# Reshaping a minibinder against a flavodoxin family protein

The surface that the binder covered was made of a strand, a neighbouring helix and a run of loops, where exposed backbone lay among nonpolar and charged side chains. It belonged to our target, a flavodoxin family protein from Gammaproteobacteria. Every structure and outcome here was computed rather than measured, so binding means only a model's judgment of the interface.

Target sequence: MNVLIVLAHPEPHSFNAHLAEQARQACLAQGHQVKTVDLYQEGFDPRESAGHYPSRKQADRFDAMQEQRHHWTTQALPAEIRRHIELLHWADTLVLQFPFWWFGAPAIIKGWMDRVFVYGGIYDSRHRHENGVMRGKRALLTVTAGASAQACAPNGRDGDMRLMLWPIMHALHYIGFSVLEPFLVYGVRGGLAGEALQAQNAALAKVTQAYRDGLKAFSAWPVVPFNRNEDFDADLALKPGAPVYSPFVRHCDPD

Starting binder, a helical protein of 91 residues: DRDLQRLLSKLFRAIQRLANSDSDDSEATDKVVPALARAFRDLASEIRKDSGSSESEKKELTRSLEAIYSMLRSMTSDEEQRSELDKAMFG

The two are predicted to dock like this:
Amino acid sequence: MNVLIVLAHPEPHSFNAHLAEQARQACLAQGHQVKTVDLYQEGFDPRESAGHYPSRKQADRFDAMQEQRHHWTTQALPAEIRRHIELLHWADTLVLQFPFWWFGAPAIIKGWMDRVFVYGGIYDSRHRHENGVMRGKRALLTVTAGASAQACAPNGRDGDMRLMLWPIMHALHYIGFSVLEPFLVYGVRGGLAGEALQAQNAALAKVTQAYRDGLKAFSAWPVVPFNRNEDFDADLALKPGAPVYSPFVRHCDPD
Amino acid sequence: DRDLQRLLSKLFRAIQRLANSDSDDSEATDKVVPALARAFRDLASEIRKDSGSSESEKKELTRSLEAIYSMLRSMTSDEEQRSELDKAMFG
């Protein structure tokens, strides 16, 4: 299958960069085709702005959604955005590799979504969720945290890391991806030396091997459940008795 | 069955947590690996026995066991546990 790895880390020798390379090697060893994008290295501009659009539909006011649709329809999107969209269509599986910064993804990942998931091309009113443009494709988040696994647990002081990633997973589901269970790596800290660095390197080598072993059966990677369109009524509310998969989409309290 | 899919996700997360654990914690390994292996065997059995899922759904759920099996087996050094995992996965 075709695997697209999107890496977002400013340091080329980071553990994030290493883990992205390990994923590439593991996928190639299984006979997959792999393409890698390094957002920081290519200088990807995360800001959606009027300056990106050469033939604006409306010169006196910038409406980002309308300009995206216009430039999609007229085949005039910025060349870098067209290239990223072509890569998305080429991919059977998208892998987003990034550190957990400020309880979410780095700004460049959010900006990549803002600019690449163009209205009219990647989603619209008729092509969302299980009917989305990316249907039949899969998306994996591989995310590193400096904090311990316990600190990032549902009862941990730093909060439920998996839950904090749900908005990104929901956006991927919204455009049609099957979202794979995220692969989370903890205890990734800078500034270590001596025995502490050696201990971290040994621990990270073990989790990296577990990741590579999971990638030996990548097509079988577990999927995160989301509600289907049939779970919602005509007003887009959860039907009585519909399953709850996330605290972000739940039945209202009866009071 | 979406309940079985939810159990697959929970097992996968538990295995990831074990992979992130301190490698020197022999008590966690000795206690946690056998428990995860049992959970894997029980889930594999439940998928095979599920009368509420289509054969296509059962195939998809069974395929999801492959990634879990691959990770869990590599983390298991005990040959008896490896053999039990192999039986649960392949018969």

The binder's first helix lay along the target's strand and loops, while its third met the target's helix. This design was the current lead at the outset, and each variant was built on whichever design then held that place.

## Arg6 to Lys, Ser9 to Ala and Phe12 to Lys

With Arg6 changed to Lys, Ser9 to Ala and Phe12 to Lys, predicted affinity fell sharply. All three sat on the first helix. Arg6 had hydrogen-bonded to the backbone of target Val244, and Ser9 to target Glu181 and the Val223 backbone. Phe12 had rested against target Glu181, Trp221 and Pro222.

The variant could not be placed reliably, so its contacts were unknown. Trading an aromatic ring for a charge was a plausible cause, but the other replacements may have contributed.

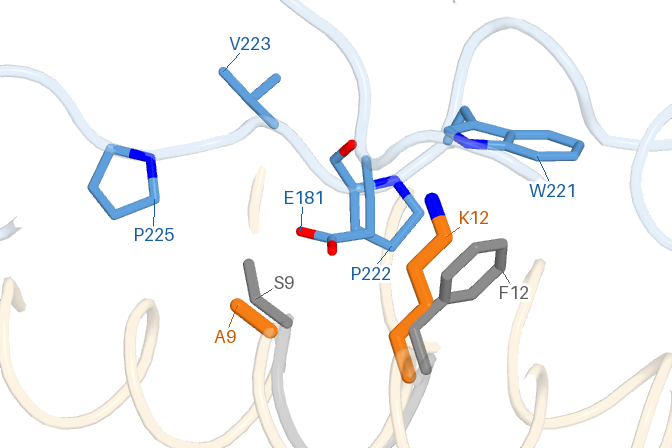
Phe12 to Lys and Ser9 to Ala are laid onto the earlier pose, with old side chains gray, new ones orange, and target residues including Glu181, Trp221 and Pro222 blue. Dashes in these pictures mark polar contacts in a single prediction; the text goes by what most predictions agree on, which may be fewer bonds.

## Arg17 to Asp and Ala67 to Val

Changing Arg17 to Asp and Ala67 to Val brought a predicted gain. On the third helix, Ala67 had only grazed target Gly214, Ala217, Ala220, Trp221 and Pro222. Valine packed against them, probably filling spare room with its extra methyl groups. Nearby, binder Ser64 gained a hydrogen bond to the Ala220 backbone and met Pro222, which binder Ile68 left.

On the first helix, Arg17 had lacked a steady partner, whereas aspartate brushed the oppositely charged target Arg162. Either replacement could have helped, and both passed into the current lead.

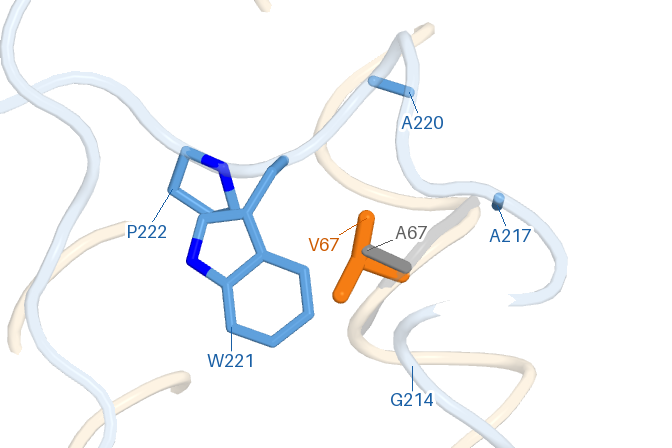
Ala67 to Val is shown among target Gly214, Ala217, Ala220, Trp221 and Pro222.

## Phe12 to Met

Phe12 to Met, on its own, scored far below the current lead. No dependable pose emerged once the ring against target Glu181, Trp221 and Pro222 was gone. Since methionine is also nonpolar, this patch seemed to need the breadth and rigidity of the ring as well.

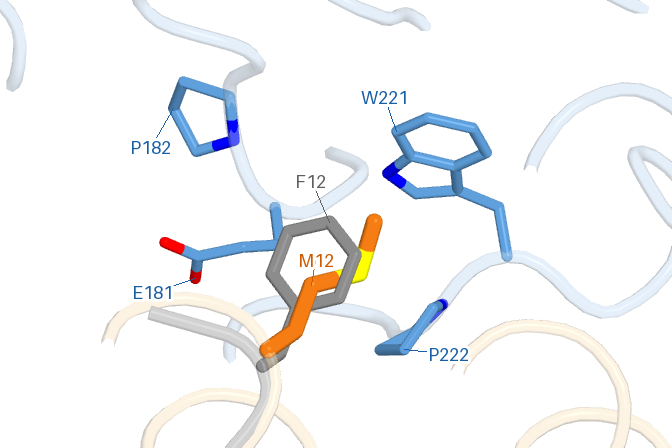
Phe12 to Met is shown beside target Glu181, Trp221 and Pro222.

## Arg13 to Lys and Asp25 to Asn

After Arg13 went to Lys and Asp25 to Asn, predicted binding was weaker. Arg13, on the first helix, had formed a salt bridge with target Glu181 while lying against target Arg162. Lysine stayed beside Arg162 but lost the bridge, and binder Gln5 lost a hydrogen bond to the target's Val223 backbone.

Binder position 25, in a loop, had no lasting contact either way. The likelier cause was therefore the shorter lysine, left near a like charge without its acidic partner.

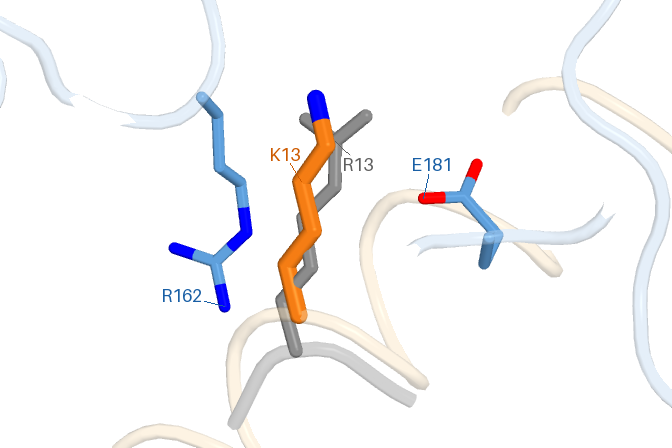
Arg13 to Lys appears with target Arg162 and Glu181.

## Phe12 to Leu and Met71 to Asn

Pairing Phe12 to Leu with Met71 to Asn produced a large predicted loss. Leucine removed the ring beside target Trp221 and Pro222. On the third helix, asparagine put a short polar group where methionine had lain against target Ala210 and Gly214. Both helices may have lost nonpolar packing, but the complex was too uncertain to show it.

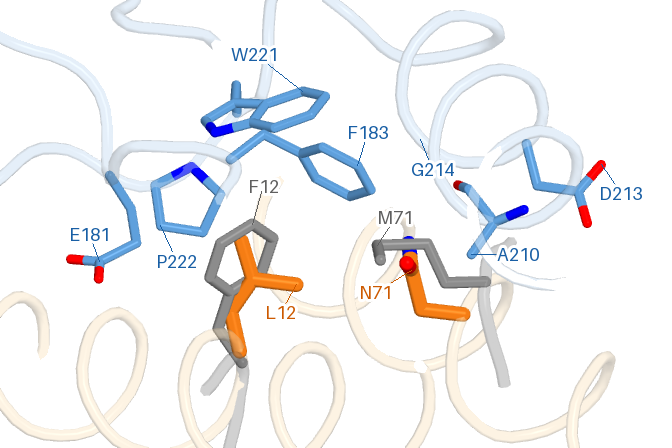
Phe12 to Leu and Met71 to Asn appear with target residues including Ala210, Gly214, Trp221 and Pro222.

## Glu66 to Asp

Shortening Glu66 to Asp lowered predicted affinity. This third-helix residue had skimmed target Ala217 and Ala220, and aspartate reached only Ala217. On the first helix, Arg2, Gln5 and Arg6 lost contacts with the target's loops, while Ser9 gained packing against target Glu181. That suggested a small shift of the binder, though the local contacts did not explain it.

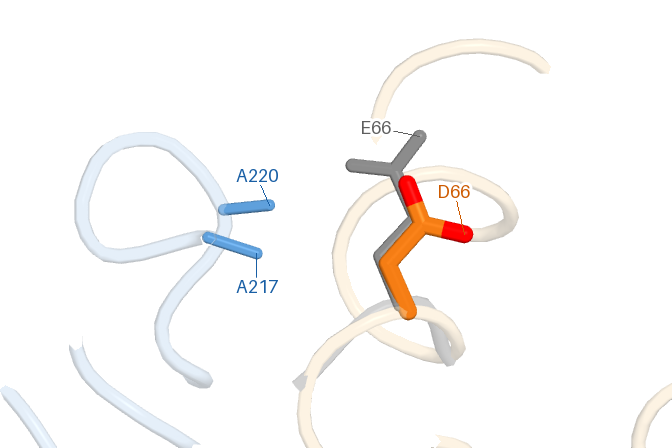
Glu66 to Asp is drawn near target Ala217 and Ala220.

## Asn20 to Ile

When Asn20 became Ile, predicted binding was much weaker. At the end of the first helix, asparagine had hydrogen-bonded to the backbone of target Leu184 and Tyr186 and leaned on Tyr186. An amide can both donate and accept hydrogen bonds along an exposed strand. Isoleucine's side chain can do neither, which probably explained why no trustworthy pose was found.

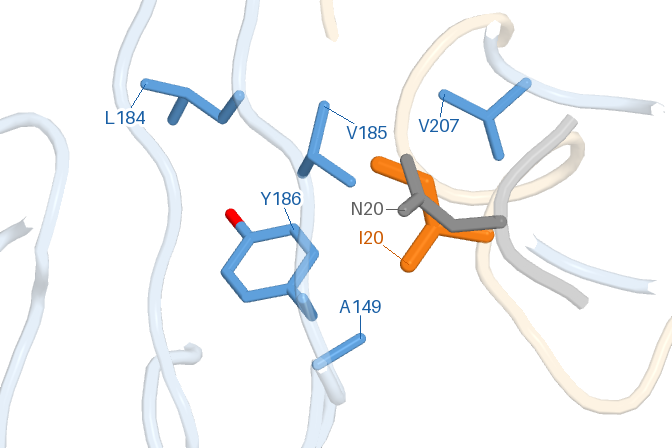
Asn20 to Ile is drawn beside target Leu184, Val185 and Tyr186.

## Arg2 to Ala and Gln16 to Gly

The variant carrying Arg2 to Ala and Gln16 to Gly scored about level with the current lead and was not kept. On the first helix, Arg2 had contacted target Pro243 and Tyr245. Gln16 had lain against target Phe183 and hydrogen-bonded to the backbone of Pro182 and Leu184. Neither new residue held the target, so those contacts apparently added little on balance, unless the two replacements offset each other.

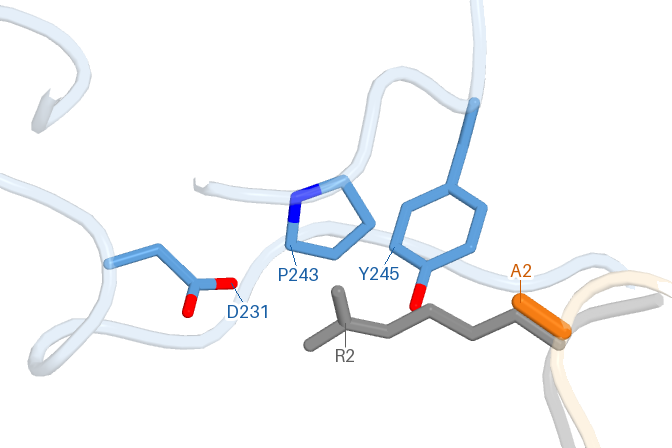
Arg2 to Ala is shown with target Asp231, Pro243 and Tyr245.

## Met71 to Val

With Met71 changed to Val, predicted affinity dropped steeply, and the binder had no convincing placement. Methionine had reached target Ala210 and Gly214, whose small size leaves room on a helix surface. Valine was nonpolar too, but probably too short for that space, and its branching is less comfortable in a helix.

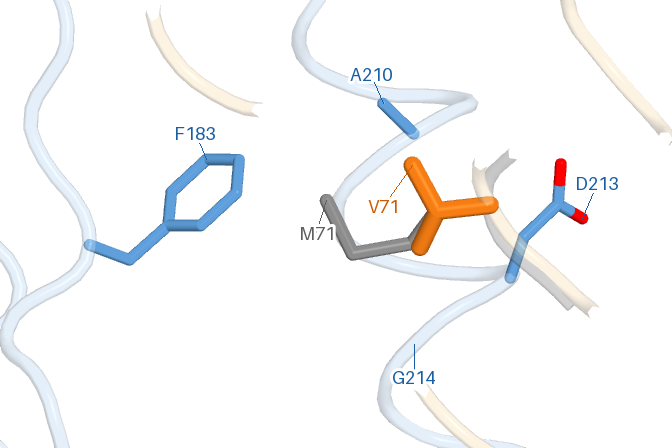
Met71 to Val appears with target Phe183, Ala210, Asp213 and Gly214.

## Gln16 to Asn

Shortening Gln16 to Asn gave a large predicted gain, and this variant became the current lead. Asparagine kept the packing against target Phe183 and the hydrogen bond to the Leu184 backbone, but gave up the bond to Pro182. Binder Met71 now reached Phe183 too.

The shorter amide may have let both helices settle closer. Together with the earlier glycine variant, this suggested that glutamine had made its contacts without fitting especially well.

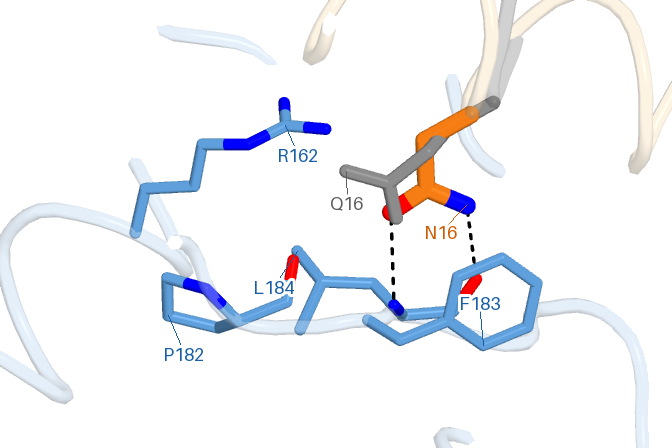
Gln16 to Asn is shown beside target Pro182, Phe183 and Leu184.

## Ser51 to Lys and Ser70 to Tyr

Ser51 to Lys with Ser70 to Tyr left predicted affinity essentially unchanged, and the pair was set aside. Binder position 51, in a loop, engaged nothing on the target. On the third helix, tyrosine exchanged serine's hydrogen bond to the target's Asp213 backbone for packing against Asp213, Lys216 and Ala217, while binder Val67 lost its packing against target Ala220. These changes may have cancelled out.

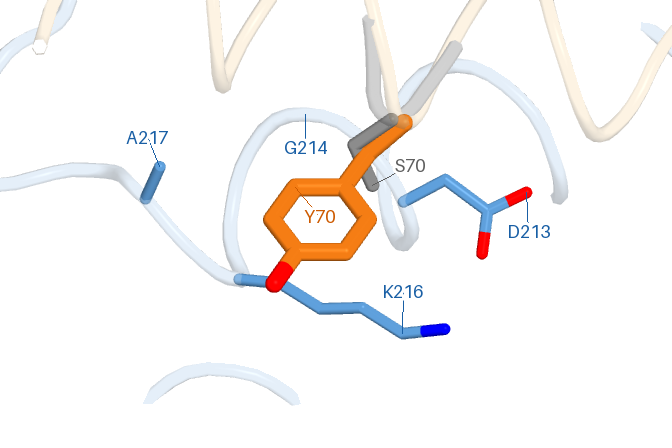
Ser70 to Tyr is drawn with target Asp213, Lys216 and Ala217.

## Arg6 to Val, Arg63 to Gly and Ser70 to Tyr

When Arg6 went to Val, Arg63 to Gly and Ser70 to Tyr, predicted affinity rose, and all three joined the current lead. Arg6 by then had no stable contact, whereas valine settled against target Pro225 and Tyr245. On the third helix, Arg63 had hydrogen-bonded to target Ser219 and pressed on Ala220, which glycine scarcely reached. Tyr70 packed as in the previous variant, and binder Met71 gained contact with target Asp213.

Since tyrosine had brought no gain alongside Lys51, the nonpolar contact at Val6 was an appealing explanation, but no variant isolated it.

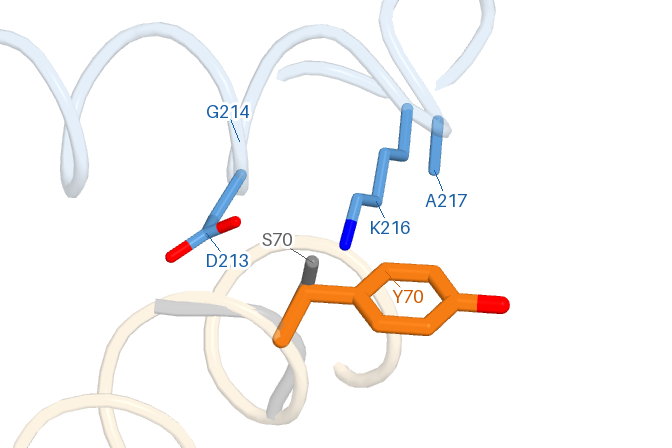
Ser70 to Tyr is shown in this variant with target Asp213, Gly214, Lys216 and Ala217.

## Thr29 to Val

Thr29 to Val made no appreciable difference to predicted binding and was not retained. Neither side chain engaged the target from this second-helix position. Binder Gln5 and Ser9 picked up contacts with target Pro225 and Val223, respectively, without evident benefit.

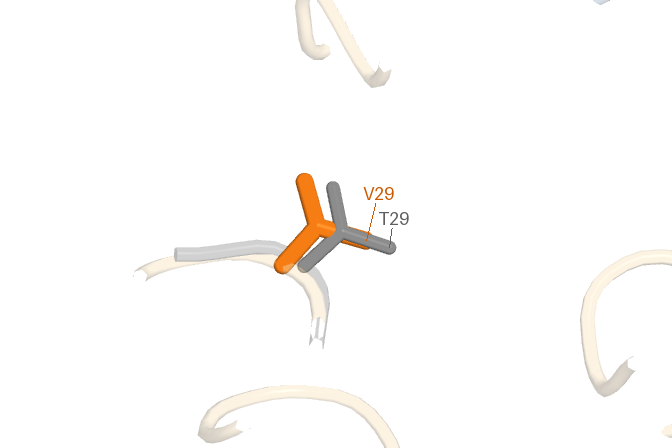
Thr29 to Val is shown with no target residue near enough to draw.

## Gln5 to Thr, Leu61 to Ala and Arg82 to Lys

Together, Gln5 to Thr, Leu61 to Ala and Arg82 to Lys scored on a par with the current lead, which stayed in place. Threonine traded a hydrogen bond to the target's Val223 backbone for packing against Pro225, perhaps an even exchange. Binder positions 61 and 82, on the third and fourth helices, had no persistent target contact before or after.

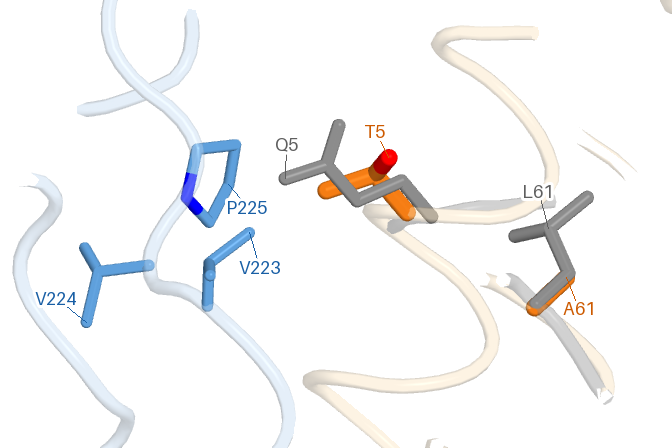
Gln5 to Thr and Leu61 to Ala appear with target Val223, Val224 and Pro225.

## Arg41 to Val

After Arg41 changed to Val, predicted affinity held steady, and the replacement was left behind. This second-helix position stayed out of the interface, which probably explained its tolerance. Binder Gln5 and Ser9 again gained contacts with target Pro225 and Val223.

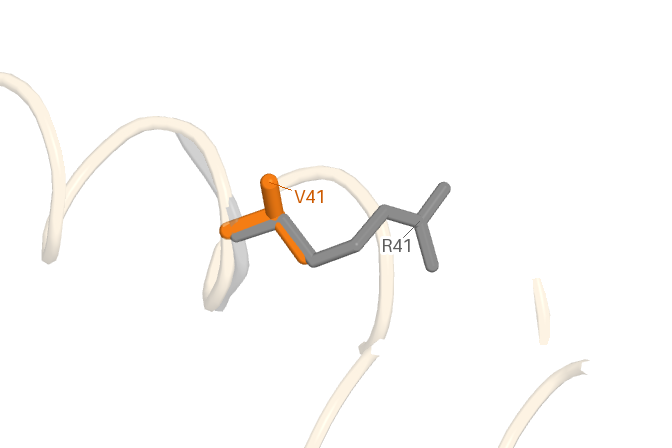
Arg41 to Val is shown without target residues, none being close enough to draw.

## The final design and what the target favored

The best design overall carried Arg6 to Val, Gln16 to Asn, Arg17 to Asp, Arg63 to Gly, Ala67 to Val and Ser70 to Tyr. Its interface was confidently modelled, and its predicted binding was far stronger than at the start.

Final binder: DRDLQVLLSKLFRAINDLANSDSDDSEATDKVVPALARAFRDLASEIRKDSGSSESEKKELTGSLEVIYYMLRSMTSDEEQRSELDKAMFG

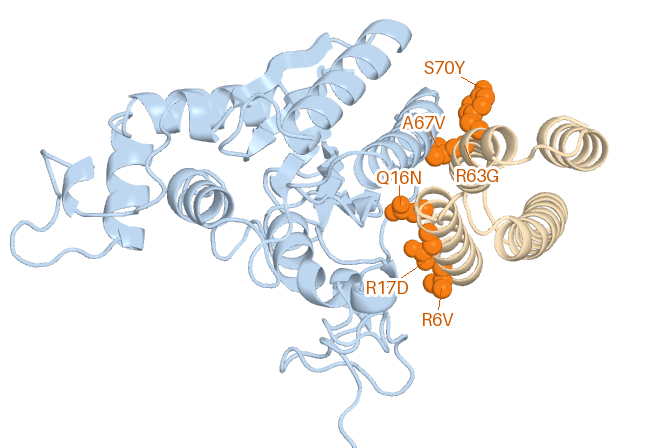
The final complex is shown with the target pale blue, the binder pale orange and the side chains that differ from the start as orange spheres.

Along the target's strand, the predictions favored short amides at binder positions 16 and 20, hydrogen-bonded to the backbone. They favored an aromatic ring at binder position 12, against target Trp221 and Pro222, and a long nonpolar side chain at 71, over target Ala210 and Gly214.

With less certainty, because the replacements came in groups, they favored compact valines at binder positions 6 and 67, along with complementary charges. In the final complex, binder Arg13 formed a salt bridge with target Glu181, and binder Asp17 with target Arg162.

The predictions argued against removing the binder's ring at position 12, making 20 nonpolar, or shortening 71, 66 and probably 13. Above all, they favored side chains whose length and shape suited the surface facing them.